# Minibinder design against a Peribacillus faecalis winged helix-turn-helix regulator

This site on the winged helix-turn-helix transcriptional regulator of Peribacillus faecalis mixes leucines and isoleucines with polar and acidic residues. A binder has to cover the greasy surface without cutting polar groups off from water and leaving them unpaired.

Target sequence: MKDKDFADAASLFKALSDPTRVKIAYLLTIKEQCVCDVAEVAEVSTATASHHLRLLRDIGIASYRKRGKQAFYCIMDETIKQLLNLTIEEKVGEQR

Starting minibinder, 63 residues: SAAERRSDEIFGGLAELLISMAPFLSEERFRRAENLIVGRMSPRAGREVRRMLERALREAMAQ

Co-folded model of the target and the binder:
Amino acid sequence: MKDKDFADAASLFKALSDPTRVKIAYLLTIKEQCVCDVAEVAEVSTATASHHLRLLRDIGIASYRKRGKQAFYCIMDETIKQLLNLTIEEKVGEQR
Amino acid sequence: SAAERRSDEIFGGLAELLISMAPFLSEERFRRAENLIVGRMSPRAGREVRRMLERALREAMAQ
């Protein structure tokens, strides 16, 4: 493995350390969402949501689909969904 | 193959995330996540990643 490959792995790690980006990834485990819906739920601008969604797609976590002119993002891989659920602590559901 | 290499890249990155979460996860959750990651990787990459993850878990539990 070359130094360039190691740098790419480090970039992926840093990309997933952002709390807002992790929250957005979690939202995508629930359902397919457009940029506007992600922005609303995550309480960020649409520009910020679009930035995070493109990064998640670029690193391979999220899938991108076009429906007409509108872009939708989702996480289709069940293993990735399970990993996000195991590693993300959600206080809302904890009290069960 | 290119698909195998891509999968190793994706799940190797998720392993790095799991390492960062080791102090915050129960051993049970950490090991479930580890098995999910390793199960998606090539045998050689998976063995290397498992060694790395188990080391991280031992270090977190030593705290």
């Amino acid at each position: 493995m070359k130094d360039k490959d190691f740098a790419d792995a480090a970039s992926l790690f840093k990309a997933l350390s952002d709390p807002t980006r992790v929250k957005i990834a979690y939202l995508l485990t629930i359902k397919e969402q457009c940029v506007c819906d992600v922005a609303e739920v995550a309480e960020v601008s649409t520009a910020t949501a679009s930035h995070h969604l493109r990064l998640l797609r670029d690193i391979g976590i999220a899938s991108y689909r076009k429906r007409g002119k509108q872009a939708f993002y989702c996480i289709m891989d069940e293993t990735i969904k399970q990993l996000l659920n195991l590693t993300i602590e959600e206080k809302v559901g904890e009290q069960r | 193959s290119a698909a195998e290499r891509r999968s190793d890249e994706i799940f190797g990155g998720l392993a790095e995330l799991l390492i960062s979460m080791a102090p915050f996860l129960s051993e049970e959750r950490f090991r479930r996540a580890e098995n999910l990651i390793v199960g998606r990787m090539s045998p050689r990459a998976g063995r290397e990643v498992r060694r790395m993850l188990e080391r991280a878990l031992r270090e977190a539990m030593a705290q």

At the start, binder Phe11 and Leu14 in helix 1 and Leu36 and Ile37 in helix 2 gather around target Leu83. All structures and binding effects here come from computation, and none from measurement. Each variant is made from the parent, meaning the best design so far.

(1) For L17E, the predicted outcome is a loss of affinity. Leu17, in binder helix 1, rests against target Leu16, whereas the glutamate variant has no reliably modelled bound position. Putting a carboxylate against a leucine probably costs hydration and gives little back. The parent is kept.

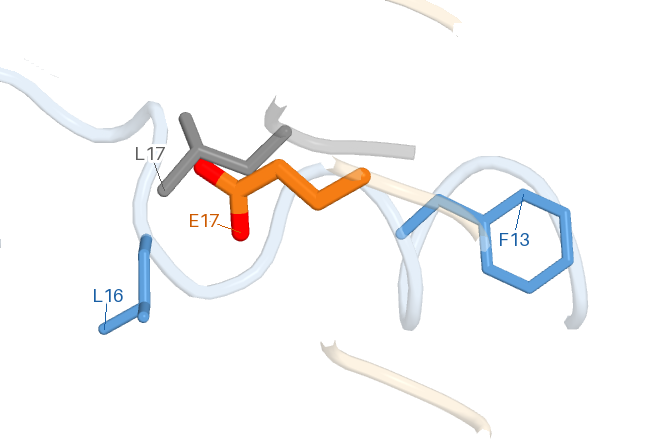
L17E, with the old side chain in gray, the new one in orange, and target Phe13 and Leu16 in blue. Each close-up shows one of several predicted models, with close polar atoms joined by dashes; the text goes by what most predictions agree on, which may be fewer bonds.

(2) In the model, L14F appears to boost binding. Leucine at this helix 1 position touches target Leu83, while phenylalanine also reaches Leu16, Ile61, Ile80 and Leu84. The larger ring seems to fill a hydrophobic hollow, outweighing a lost contact between binder Ile10 and target Gly60. L14F is carried forward.

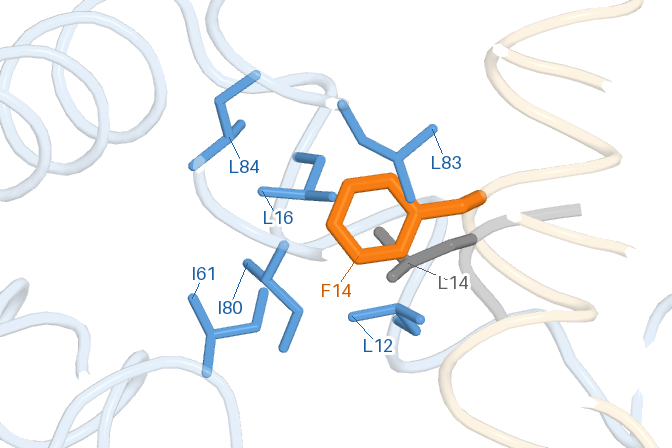
L14F among target Leu12, Leu16, Ile61, Ile80, Leu83 and Leu84.

(3) Carrying S20R, the binder is essentially unchanged in predicted binding. Serine and arginine at this helix 1 position both lie against target Phe13, so the added length and charge find no new partner. The parent keeps Ser20.

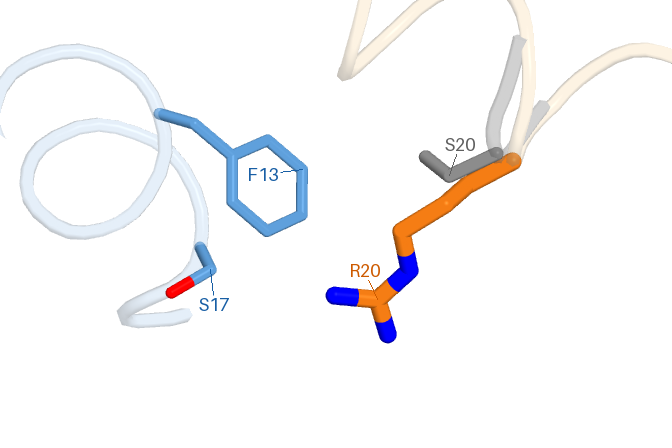
S20R beside target Phe13 and Ser17.

(4) The A33L variant is predicted to bind far less strongly than the parent. Ala33, in binder helix 2, only grazes target Leu83 and Leu86, and with leucine the complex cannot be modelled with confidence. Leucine suits these neighbors chemically, so lack of room is the likelier problem. Alanine stays.

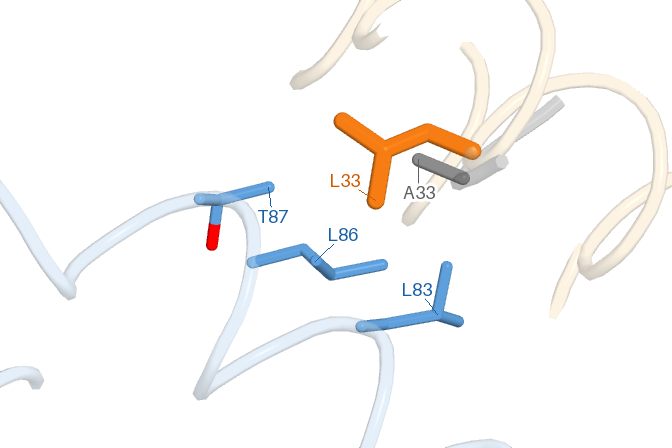
A33L with target Leu83, Leu86 and Thr87.

(5) With R6K/I37Q, the result is expected to be a much looser binder than the parent. Binder Arg6 in helix 1 brushes target Asp58, Ile59 and Gly60, and binder Ile37 in helix 2 sits against target Leu83. The variant has no dependable placement. A polar amide in the hydrophobic cluster is a plausible cause, but the two replacements are not separated, and neither is kept.

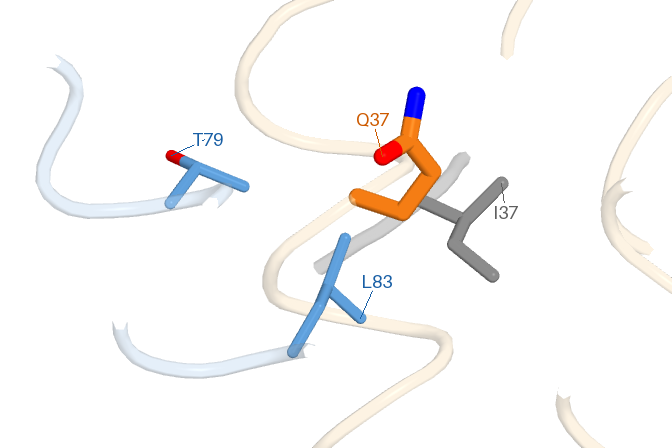
I37Q near target Thr79 and Leu83, with the variant overlaid on the parent's pose.

(6) For A33F/R40E, the prediction is a large loss of affinity. In the parent's helix 2, Ala33 lightly touches target Leu83 and Leu86, while Arg40 forms a salt bridge with target Asp77 and both touches and hydrogen-bonds to Thr79. No convincing complex emerges for the variant. The ring may crowd the interface, the glutamate may repel Asp77, or both. The pair is dropped.

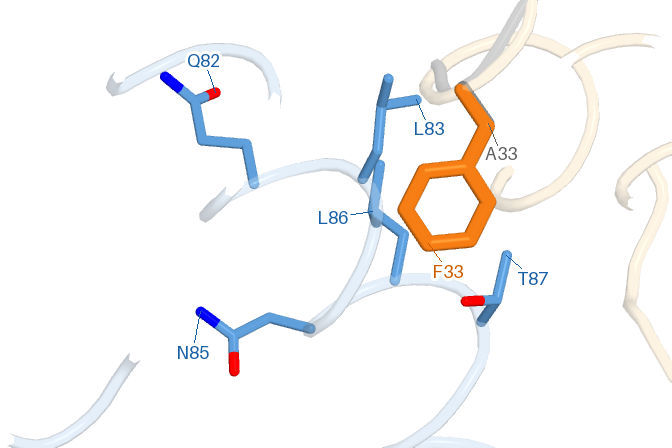
A33F overlaid on the parent's pose, with target Gln82, Leu83, Asn85, Leu86 and Thr87.

(7) M21R appears, by computation, to strengthen binding. Met21 in binder helix 1 hardly reaches target Thr87, whereas arginine hydrogen-bonds to its backbone. Thr87 lies near the end of a target helix, where carbonyls are often free to accept a long donor, which may explain the gain. Binder Ile10 also regains target Gly60, and binder Ala33 settles against target Leu86. M21R joins L14F in the parent.

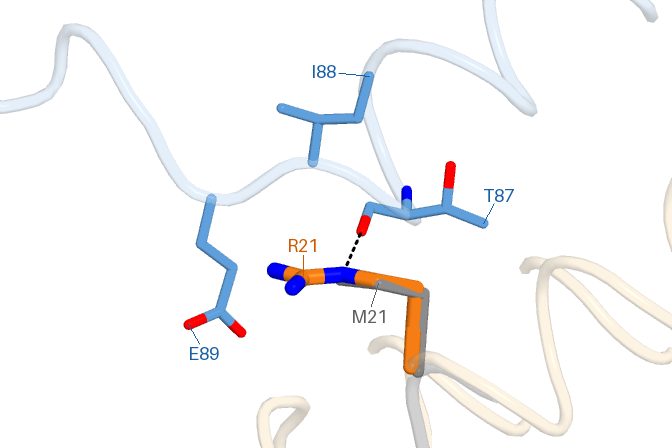
M21R with target Thr87, Ile88 and Glu89, the old binder overlaid on the new pose.

(8) Carrying R29L, the binder is impaired in predicted binding. Arg29 in binder helix 2 hydrogen-bonds to the backbone of target Asn85 and Leu86 and lies along Leu86. Leucine cannot make those bonds and only skims Leu86, which probably accounts for the loss. Binder Ala33 also loses Leu86, though binder Ser20 gains target Phe13. Arg29 stays.

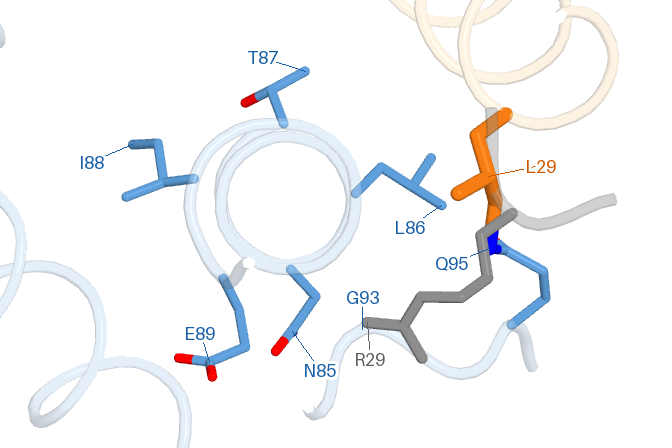
R29L with target residues including Asn85, Leu86, Thr87 and Glu89.

(9) The A33K variant is computed to bind far more weakly than the parent. The binder's alanine now fits against target Leu86, and lysine leaves the binding arrangement unresolved. As with leucine, size is the likely obstacle, perhaps made worse by burying a charge. The replacement is discarded.

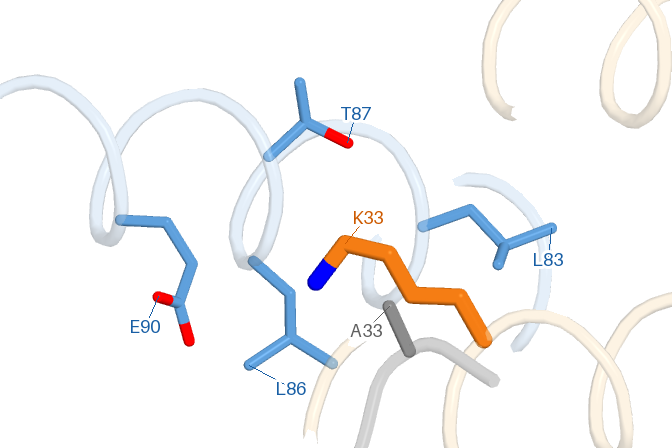
A33K with target Leu83, Leu86, Thr87 and Glu90.

(10) S26Y gives a binder predicted to be about as tight as the parent. Ser26, in a binder loop, has no lasting target contact, while tyrosine reaches target Gln95. The binder shifts, so that its Leu17 meets target Ile88 and its Ser20 meets target Phe13, but its Leu25 leaves target Thr87. These changes seem to cancel, and the parent stands.

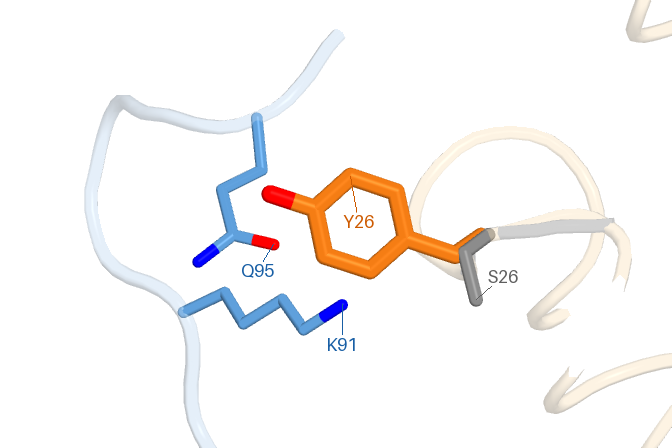
S26Y with target Lys91 and Gln95, the old binder overlaid on the new pose.

(11) For F24A, the predicted outcome is no appreciable change in affinity. Phe24 in binder helix 1 makes only glancing contact with target Glu89, and alanine has no steady partner. The ring apparently contributes little to the interface. The parent is retained.

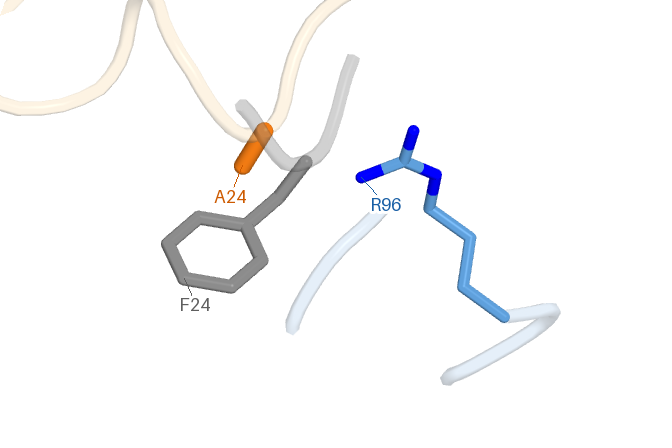
F24A with target Arg96.

(12) In the model, I37Y appears to compromise binding severely. Binder Ile37 fits against target Leu83, but the tyrosine variant cannot be placed reliably. This helix 2 position seems to need a compact nonpolar side chain, a reading that also fits the earlier variant containing glutamine. Isoleucine stays.

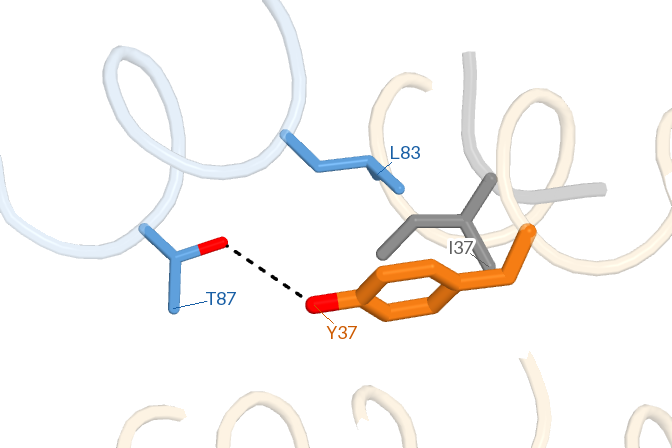
I37Y with target Leu83 and Thr87.

(13) Carrying F11Y/L36M, the binder roughly matches the parent in computed binding. In helix 1, tyrosine keeps Phe11's contacts with target Thr79 and Leu83 but loses Ile80. In helix 2, methionine covers target Thr79, Gln82 and Leu83 as Leu36 does. Elsewhere, binder Leu17 gains target Ile88, and the backbone of binder Pro23 hydrogen-bonds to target Arg96. Similar size and chemistry probably make the pair tolerable, but it is not carried forward.

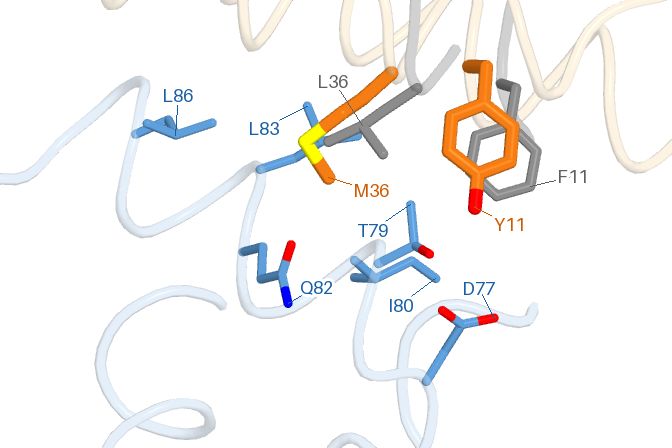
F11Y/L36M with target Asp77, Thr79, Ile80, Gln82, Leu83 and Leu86.

(14) The L18H/R21H variant is expected to bind much less strongly than the parent. In binder helix 1, Leu18 just touches target Thr87 and Arg21 hydrogen-bonds to its backbone. With two histidines, the model finds no trustworthy arrangement. His21 may be too short for that bond, or His18 may disturb nonpolar packing, and the effects cannot be told apart. Neither is kept.

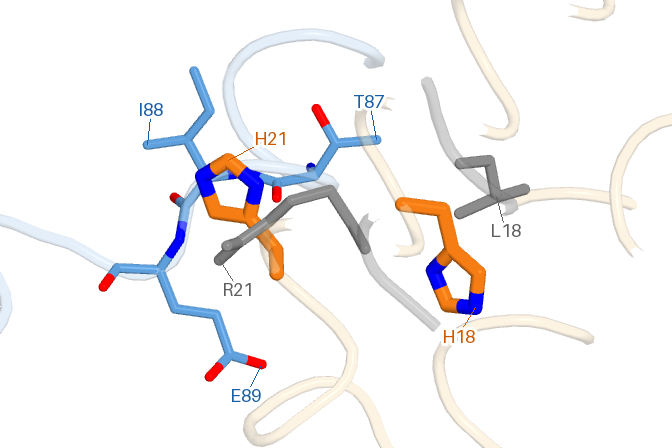
L18H/R21H overlaid on the parent's pose, with target Thr87, Ile88 and Glu89.

(15) With S20R/F24H, the result is a predicted tighter binder than the parent. In helix 1 of this parent, Ser20 has no steady partner, whereas arginine hydrogen-bonds to the backbone of target Leu16, in a loop. Binder position 24 trades a faint contact with target Glu89 for one with Glu90. The new bond is a tempting explanation, but S20R alone is neutral in an earlier parent and F24H is never tried alone, so the credit belongs to the pair. Both are carried forward.

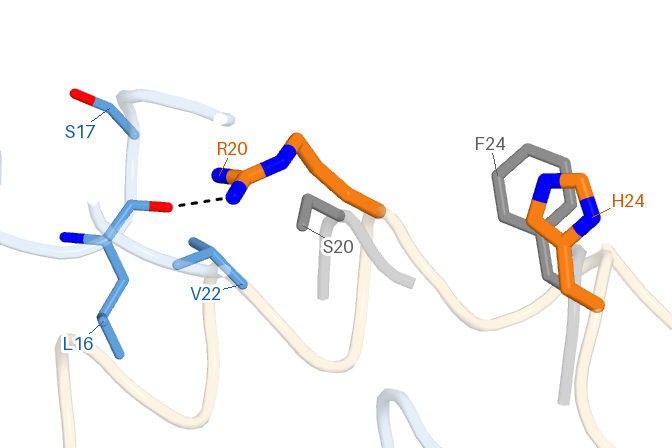
S20R/F24H with target Leu16, Ser17 and Val22.

(16) For E16R/R29F, a large loss of affinity is predicted. Binder Glu16 in helix 1 grazes target Phe13, while binder Arg29 in helix 2 bonds to the backbone of target Asn85 and Leu86. The variant's bound position is uncertain. Phenylalanine cannot donate those bonds, which echoes R29L, although the charge reversal at position 16 may also contribute. The pair is dropped.

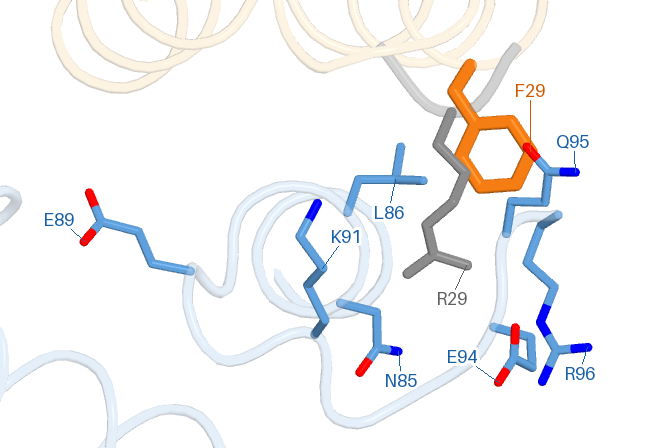
R29F with target residues including Asn85, Leu86, Glu89 and Gln95.

The best design overall carries L14F/S20R/M21R/F24H. It is predicted to bind far better than the starting design, and its interface is modelled with confidence.

Final sequence: SAAERRSDEIFGGFAELLIRRAPHLSEERFRRAENLIVGRMSPRAGREVRRMLERALREAMAQ

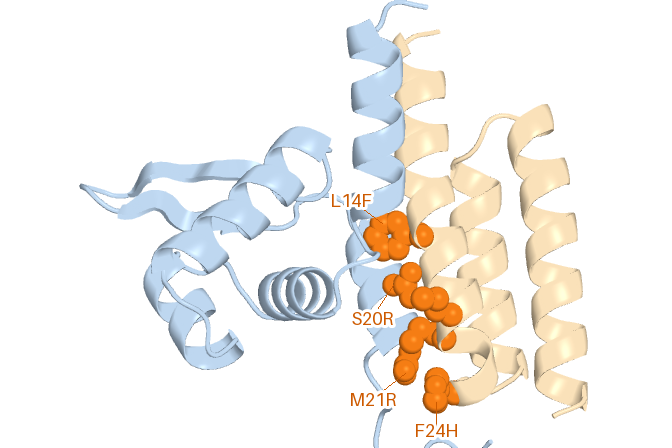
The final complex, with the target in pale blue, the binder in pale orange and the side chains of L14F/S20R/M21R/F24H as orange spheres.

The predictions favor a hydrophobic center built around target Leu83. An aromatic ring at binder position 14 spans it and target Leu16, Ile61, Ile80 and Leu84. Binder Phe11, Leu36 and Ile37 complete the cluster, with F11Y/L36M tolerated, and binder Leu17 covers target Leu16 and Thr87. Binder position 33 does best as a small alanine.

Around that center, the predictions favor arginines, mostly as long donors to the target's backbone. Binder Arg21 bonds to target Thr87, Arg29 to Asn85 and Leu86, and Arg20, favored together with His24, to Leu16. Binder Arg6 bonds to the backbone of target Ile59 and binder Arg40 pairs with target Asp77, though neither is tested alone. F24A and S26Y, at the margins, make little predicted difference. The changes to avoid in the binder are bulk at position 33, a negative charge at 17, a large or polar side chain at 37, and loss of the hydrogen bonds made by Arg21 and Arg29.